# Nanobody variants against a PqqD family protein

Target, a PqqD family protein from Alphaproteobacteria: MIFPPETVFTRSPDPLTTEIDGDVVMMDLASSAYFNLDSIGAAIWARLETPTRFEDLCGELHARYDAPLDIIRRDVAALLADMLTHGLVRKEAT

Starting nanobody: QVQLQESGGGLVQPGGSLRLSCAASGTIVEYQDLGWYRQAPGKERELVASILSSGLKEYAESVEGRFTISRDNVKNTLYLQMNSLKPEDTAMYYCRDYNTDSWGQGTQVTVSS

Predicted starting complex, target first:
């Protein structure tokens, strides 16, 4: 699923987070589950410290990583969707 | 229908390591969400780790830092690297495909001196 370009995402304040060797480790206090983001997911997480438009996030990743923009949009959208489901990020109304 | 076959279990000493494999075959959905579960005698089956098609990984508190889930999309194989094994990790380990709600038959891991 692809989000509208203007969709704004930010970090959820709920999980406890730490960085280990370039990965982000997040703990959901309600479930005691741990989540792990690798280097690309960690970069997304870092950018979402401030509210960020979906298209801006994808554009910044496209400038950083050597992959087609359409692939980046798809992969970023998939990760954001899963993170929304687990309460790790929030989106604002469009 | 997805068919799942676990392997790599065995007897290992405390502090040892094992790598479990789960081979997937049959009708495979484009975005596989996969996981490892375990069941010790007399206990309920519990989530150990999962990896979603997006790459998001989840770990139970009891294994965080010791176990690593991964997959090879070319081989359609899910892995669980288990390090620093403890007697409490002794269980039958099952692979699950969330999209089809399919389970493997399990592979036994026994951690004993």
């Amino acid at each position: 699923m692809i989000f509208p370009p203007e969709t704004v995402f930010t970090r959820s304040p709920d999980p406890l987070t730490t960085e280990i060797d370039g990965d982000v480790v997040m703990m959901d206090l309600a479930s005691s589950a741990y989540f792990n983001l690798d280097s690309i997911g960690a970069a997304i997480w870092a950018r979402l410290e401030t509210p960020t438009r979906f298209e801006d996030l994808c554009g910044e990743l496209h400038a950083r990583y050597d992959a087609p923009l359409d692939i980046i949009r798809r992969d970023v959208a998939a990760l954001l969707a899963d993170m929304l489901t687990h309460g790790l990020v929030r989106k604002e109304a469009t | 229908q997805v068919q799942l076959q676990e392997s790599g279990g065995g007897l290992v000493q405390p502090g040892g390591s094992l790598r479990l494999s789960c081979a997937a075959s049959g009708t495979i959905v484009e975005y596989q969400d996969l996981g490892w579960y375990r069941q010790a005698p007399g206990k309920e089956r519990e989530l150990v780790a999962s990896i979603l098609s997006s790459g998001l990984k989840e770990y139970a508190e009891s294994v965080e830092g010791r176990f690593t889930i991964s997959r090879d999309n070319v081989k359609n194989t899910l892995y669980l690297q288990m390090n620093s094994l403890k007697p409490e990790d002794t269980a039958m380990y099952y692979c699950r495909d969330y999209n089809t709600d399919s389970w493997g038959q399990g592979t036994q891991v026994t951690v004993s001196s």

The site combines a target strand region (V25 and S32 to L37), the adjoining loop residue D38, and a helix face (A78, L79, D82, M83 and H86). Nanobody CDR2 residues K57 and Y59 pair with the strand through backbone hydrogen bonds, while L52, S54 and L56 meet the helix. Framework residues E61 and E64 rest against target Y34.

All structures and binding outcomes here come from computation, not experiment. Numbering runs sequentially along each chain rather than by an antibody scheme. Each mutant is compared with its parent, the best design up to that point.

## K to W at position 57

Predicted affinity is much lower with this CDR2 change. The parent's K57 forms a backbone hydrogen bond with target N36, whereas the mutant has no reliable placement on the target. Tryptophan can make the same backbone bond, so its bulk or the lost positive charge may be responsible.

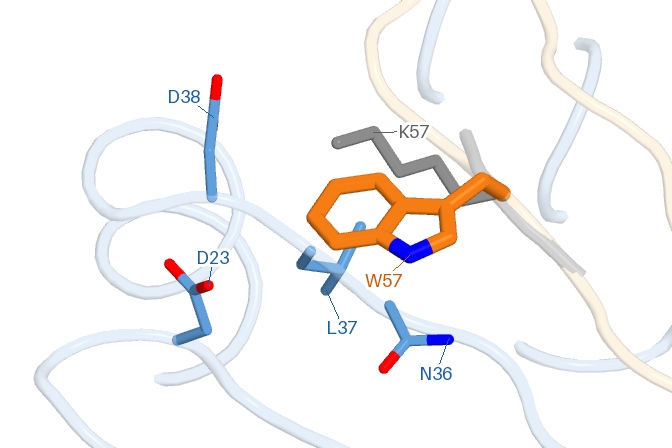
K to W at position 57 near target N36, L37 and D38, with the old side chain gray, the new one orange and target residues blue. The close-ups each come from a single predicted structure, whose polar contacts are dashed; a bond that most other predictions lack is treated as absent in the text.

## Y to W at position 31, Y to R at position 59

This mutant comes out far behind in the prediction, and its binding mode is uncertain. In the parent, Y31 of CDR1 only grazes target R74, while Y59 pairs with the backbone of target Y34. Arginine may suit that strand less than an aromatic ring does, but either change could be the cause.

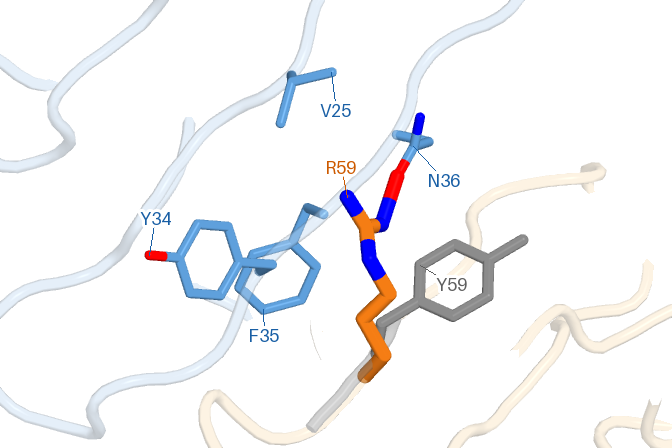
Y to R at position 59 beside target V25, Y34, F35 and N36.

## L to E at position 52

Predicted binding is greatly reduced. The parent's L52 lies against target D82, and with glutamate the model finds no dependable complex. Repulsion between neighboring carboxylates is a likely reason.

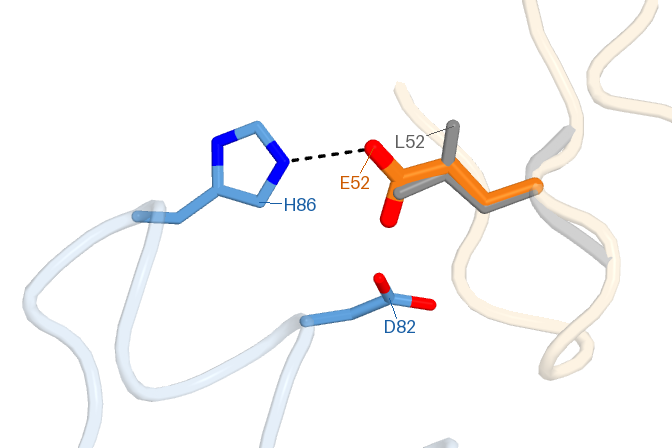
L to E at position 52 near target D82 and H86.

## L to A at position 52, G to Q at position 55, Y to F at position 59

Predicted affinity is higher, and this triple CDR2 mutant becomes the parent. A52 draws back to a light contact with target D82. Q55 brushes target N36, as glycine did, and also D38. F59 keeps the backbone bond to target Y34, and the unchanged L56 gains contact with target L37. The tyrosine hydroxyl appears dispensable, but the gain cannot be assigned to one change.

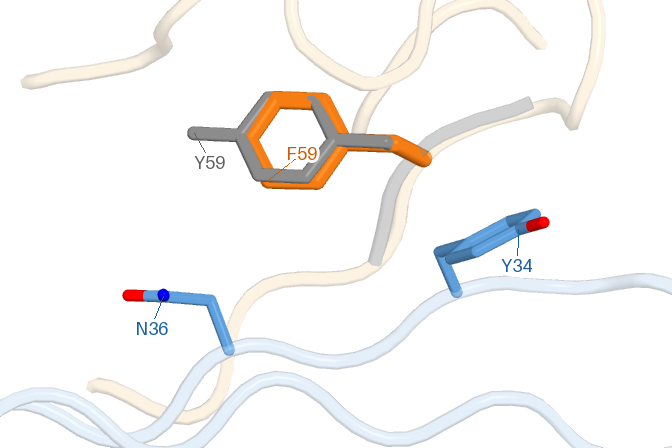
Y to F at position 59 beside target Y34 and N36.

## S to G at position 54, L to E at position 56

Predicted affinity falls sharply, and no trustworthy complex emerges. The parent's S54 sits against target A78 and L79 and hydrogen-bonds to D82, while L56 nestles among target F35, L37, D82 and L88. Glycine removes the hydroxyl, and glutamate brings negative charge to a largely nonpolar patch beside D82. Either could be costly.

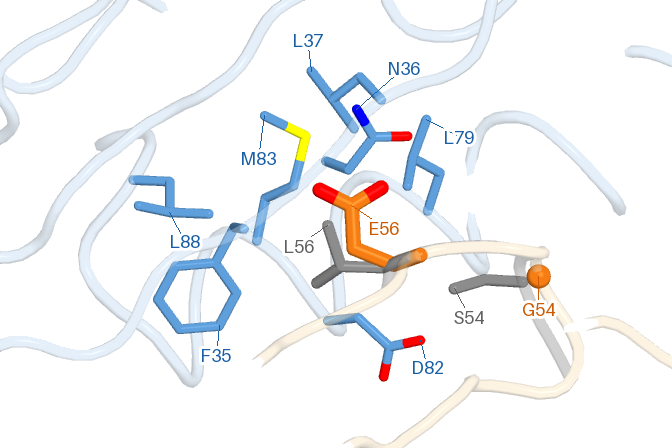
L to E at position 56 and S to G at position 54, overlaid on the parent's pose near target F35, L37, L79 and D82.

## S to T at position 54

The mutant comes out far behind in the prediction. T54 keeps the contacts with target A78 and L79 and the hydrogen bond to D82, and now also presses against D82. Binder K57 even gains a salt bridge with target D38. These contacts do not explain the loss.

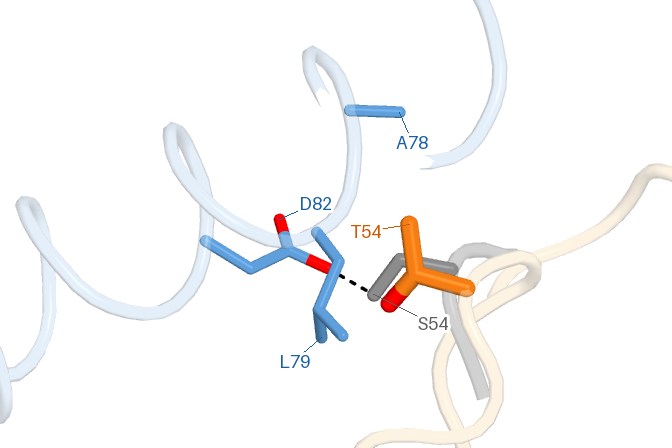
S to T at position 54 beside target A78, L79 and D82.

## S to T at position 54, Q to F at position 55, F to L at position 59

Predicted binding is strongly reduced, with no well-defined docking. The changes alter the helix contact at 54, place a hydrophobic ring near target D38, and remove the ring from the residue paired with target Y34. Threonine alone is already unfavorable in this parent, so little can be concluded about the other two.

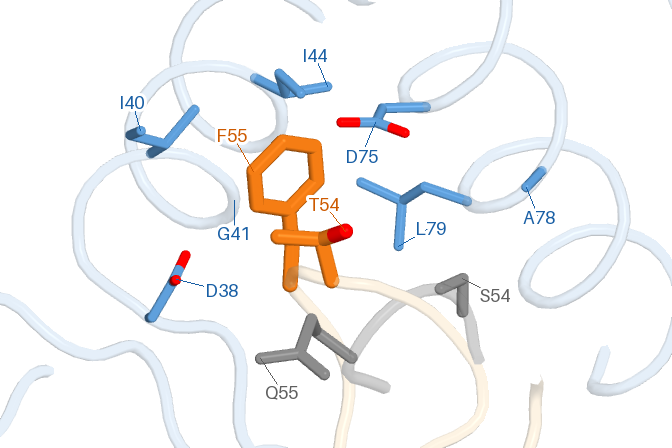
Q to F at position 55 and S to T at position 54 near target D38, D75, A78 and L79.

## L to A at position 56, E to D at position 58, F to A at position 59

Here predicted affinity is far lower, and the mutant's position is unresolved. All three side chains shrink where the parent meets the strand: L56 at target F35 and L37, E58 at A33 and F35, and F59 opposite Y34. Their combined loss of surface may leave too little to support the backbone pairing.

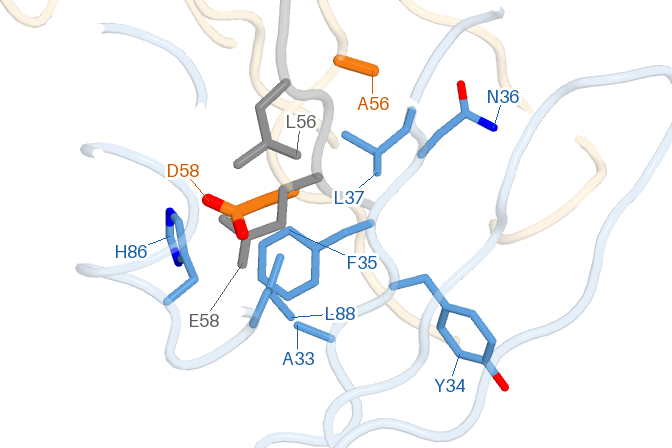
L to A at position 56 and E to D at position 58, overlaid on the parent's pose near target A33, F35, L37 and L88.

## L to S at position 56, K to R at position 57

This pair finishes well behind in the prediction and yields no credible arrangement. Arginine preserves the charge of the residue paired with target N36, while serine gives up leucine's nonpolar contact with target F35, L37 and L88. The serine seems the likelier cause, although neither change is tested alone.

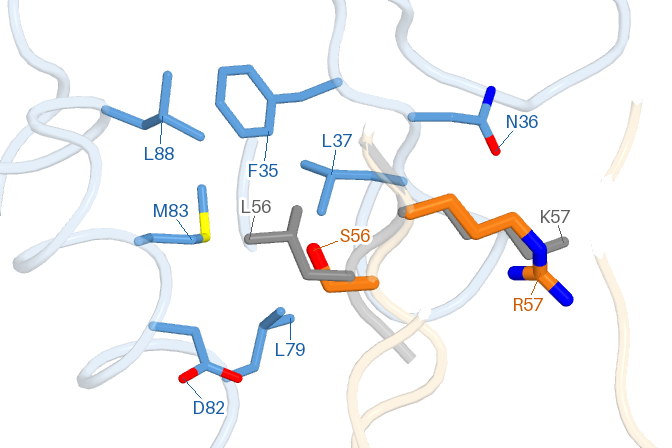
L to S at position 56 and K to R at position 57, overlaid on the parent's pose near target F35, N36, L37 and L88.

## I to T at position 28, F to W at position 59

Predicted binding is improved, and both changes are carried forward. Position 28, in CDR1, makes no consistent target contact with either residue. W59 retains the backbone bond to target Y34 and spreads across V25, Y34, F35 and N36, while binder E61 gains a hydrogen bond to target S32. The larger ring plausibly helps by covering more of the strands, though a contribution from T28 is not excluded.

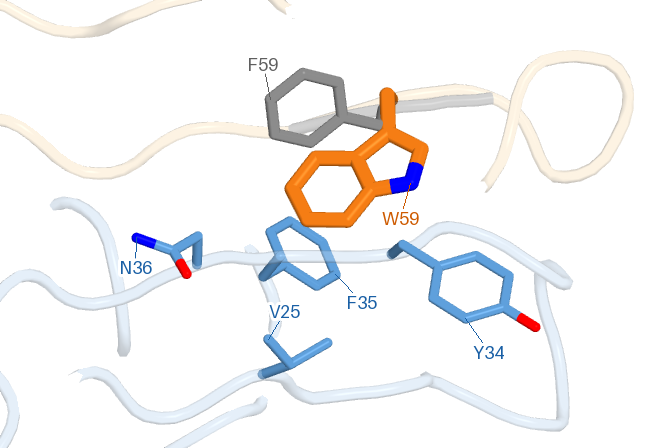
F to W at position 59 against target V25, Y34, F35 and N36.

## S to R at position 54, K to M at position 57

Predicted affinity drops steeply, and the model cannot place the nanobody with confidence. Arginine might seem to complement target D82, but it may be too long for serine's spot against A78 and L79. Methionine also removes the charge from the residue lying along target N36, so the cause is ambiguous.

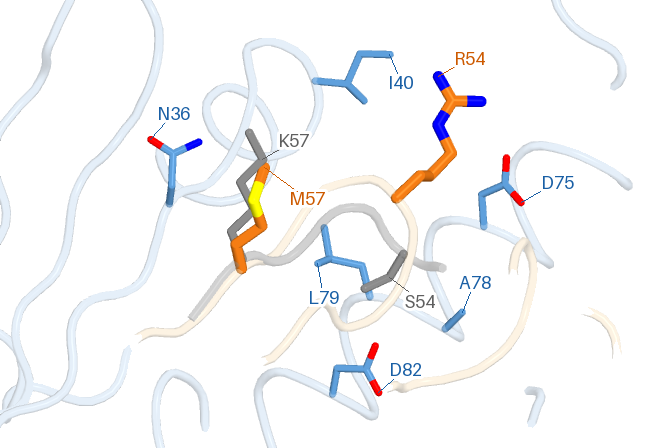
S to R at position 54 and K to M at position 57 near target N36, A78, L79 and D82.

## S to T at position 54, Q to L at position 55, L to F at position 56

The mutant comes out behind in the prediction. L56 in this parent contacts target F35 and D82, and F56 extends to L37, L79, H86 and L88 as well. Binder E58 gains a hydrogen bond to target H86, and L55 remains marginal to N36 and D38. However, T54 loses the hydrogen bond to target D82. Broader contact does not guarantee a better prediction.

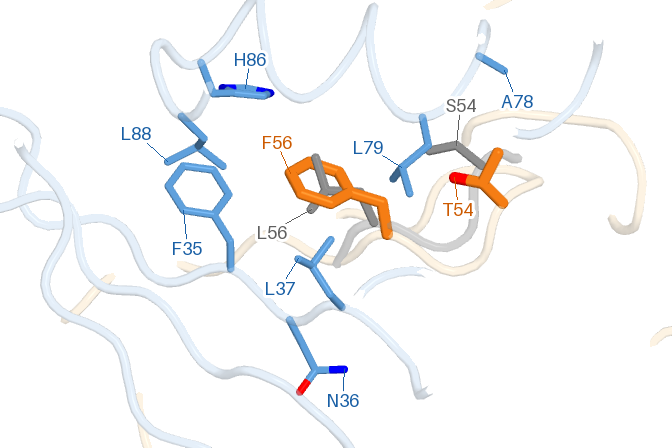
L to F at position 56 and S to T at position 54 among target F35, L37, A78, L79, H86 and L88.

## K to D at position 57

Reversing this charge gives much lower predicted affinity. D57 keeps the backbone bond to target N36 but loses lysine's additional contact with that residue. New contacts from binder Q55 to target D38, and from L56 to M83 and L88, do not compensate. Together with the tryptophan result, this suggests that a flexible, positive side chain suits the neighborhood of acidic D38.

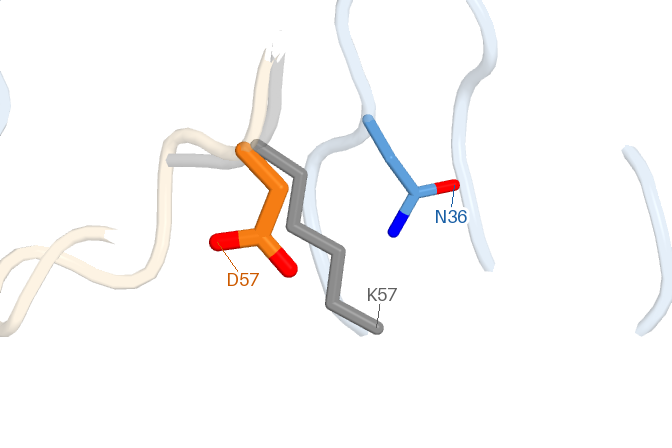
K to D at position 57 beside target N36.

## S to Y at position 54, E to V at position 58, W to T at position 59

Predicted binding is severely reduced, and the complex is poorly defined. Tyrosine may crowd the helix at target A78 and L79, valine replaces the glutamate resting on target F35, and threonine cannot cover the strands as tryptophan does. The effects are not separable.

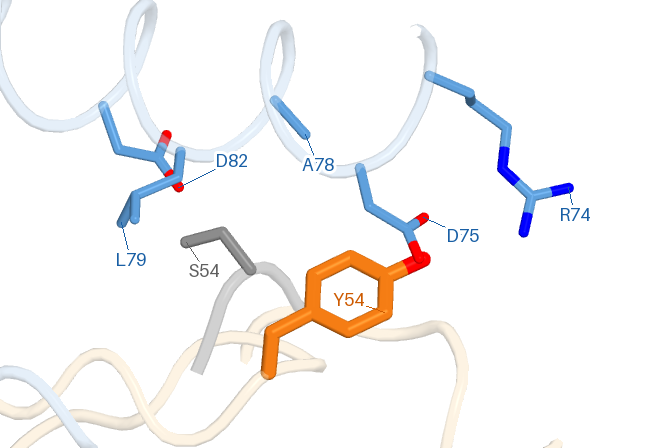
S to Y at position 54, overlaid on the parent's pose near target A78, L79 and D82.

## S to T at position 54, Q to H at position 55

Predicted binding is essentially unchanged, and the parent is retained. T54 holds the helix contacts and the hydrogen bond to target D82. H55 forms a hydrogen bond with target D38, which glutamine only skims. That bond may offset a cost from threonine.

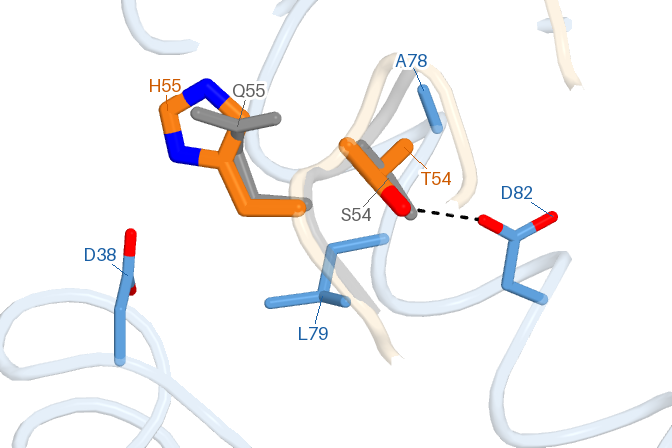
S to T at position 54 and Q to H at position 55 near target D38, A78, L79 and D82.

## S to F at position 54, L to V at position 56

This combination lands far behind in the prediction, without a dependable binding mode. Phenylalanine adds bulk at the helix and cannot replace serine's hydrogen bond to target D82. The shorter valine may also reach target F35 less well than leucine does.

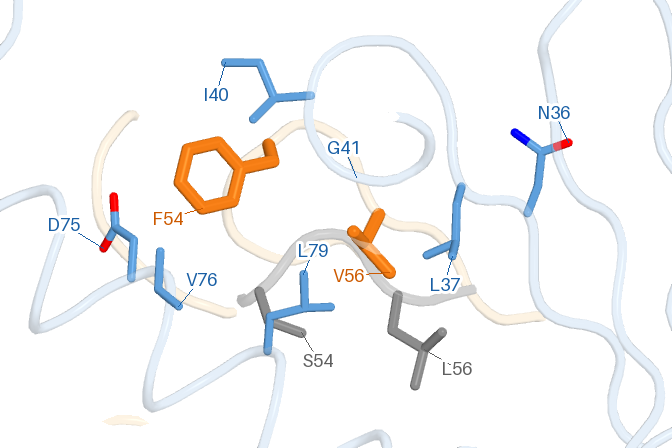
L to V at position 56 and S to F at position 54 near target N36, L37, D75 and L79.

## S to T at position 54

In the parent carrying W59, this single change gives lower predicted affinity, by a smaller margin than before. Threonine matches serine's contacts with target A78, L79 and D82, so they offer no explanation. The result does support the idea that H55 offsets a threonine penalty.

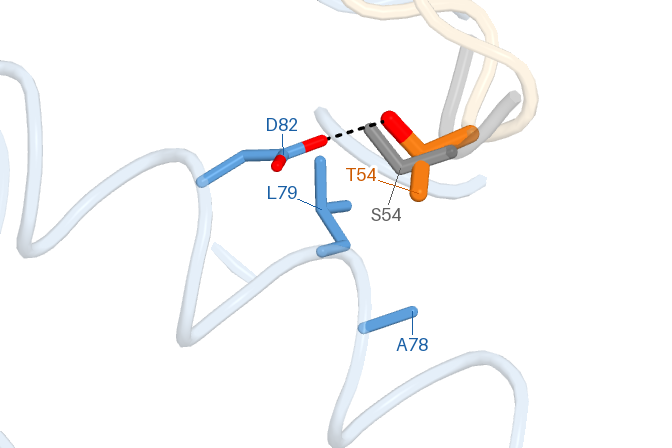
S to T at position 54 next to target A78, L79 and D82.

## S to T at position 54, Q to G at position 55

Predicted binding is reduced. T54 preserves the helix contacts, while G55 keeps a faint contact with target N36 and no longer reaches D38. Unlike histidine, glycine has no side chain to bond with D38, which may be why it fails to make up for threonine.

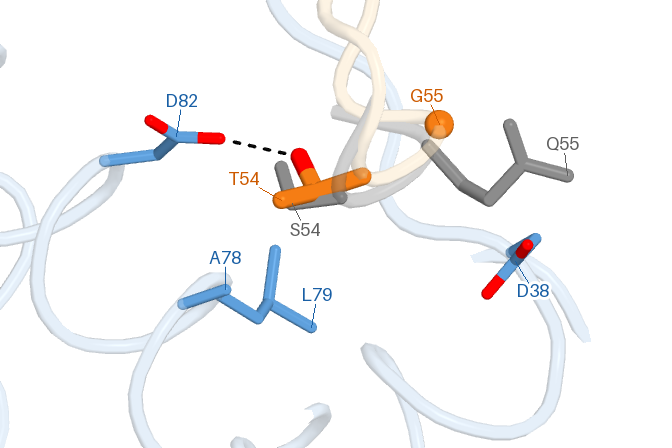
S to T at position 54 and Q to G at position 55 near target D38, A78, L79 and D82.

## Q to K at position 55

The mutant comes out ahead in the prediction and becomes the new parent. Like glutamine, K55 only lightly contacts target N36 and D38, and the hydrogen bond gained earlier between binder E61 and target S32 is lost. Direct contacts do not account for the gain, but longer-range attraction to D38 is a reasonable inference.

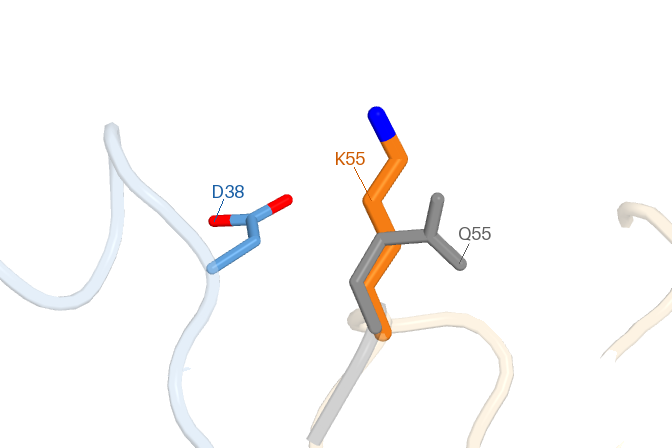
Q to K at position 55 near target D38.

## Final design and target preferences

The best design carries T28, A52, K55 and W59. Its interface is confidently modelled, and its predicted affinity is much higher than that of the starting nanobody.

Final sequence: QVQLQESGGGLVQPGGSLRLSCAASGTTVEYQDLGWYRQAPGKERELVASIASSKLKEWAESVEGRFTISRDNVKNTLYLQMNSLKPEDTAMYYCRDYNTDSWGQGTQVTVSS

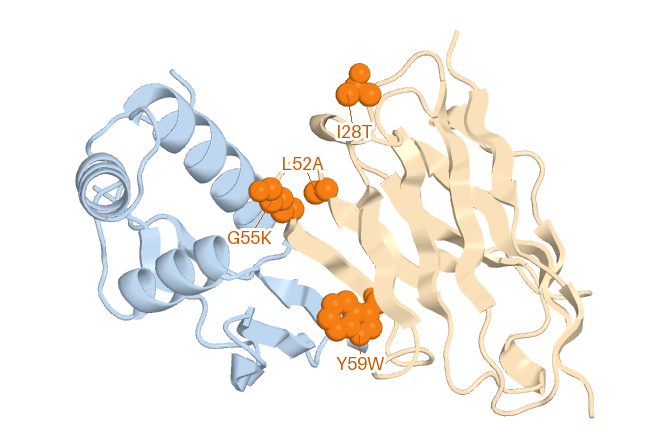
The final complex, with the target pale blue, the nanobody pale orange and side chains that differ from the start as orange spheres.

The predictions favor a CDR2 that pairs with the target strand while also reaching the helix. Binder positions 57 and 59 supply backbone bonds to target N36 and Y34, with lysine preferred at 57 and a large aromatic ring at 59. Binder E58 lies over target A33 and F35, and framework E61 and E64 extend the interface at Y34, with E61 also bonding to the backbone of S32.

Toward the helix, the predictions favor small, hydrogen-bonding serine at 54 for target D82, and nonpolar leucine at 56 between target F35 and D82. Alanine is accommodated at 52, and a positive side chain suits 55, near target D38. They disfavor acidic residues at 52 and 57, tryptophan at 57 and, on its own, threonine at 54. Mutants with still larger residues at 54, or smaller or polar ones at 56, also fare poorly in the prediction, although each carries other changes.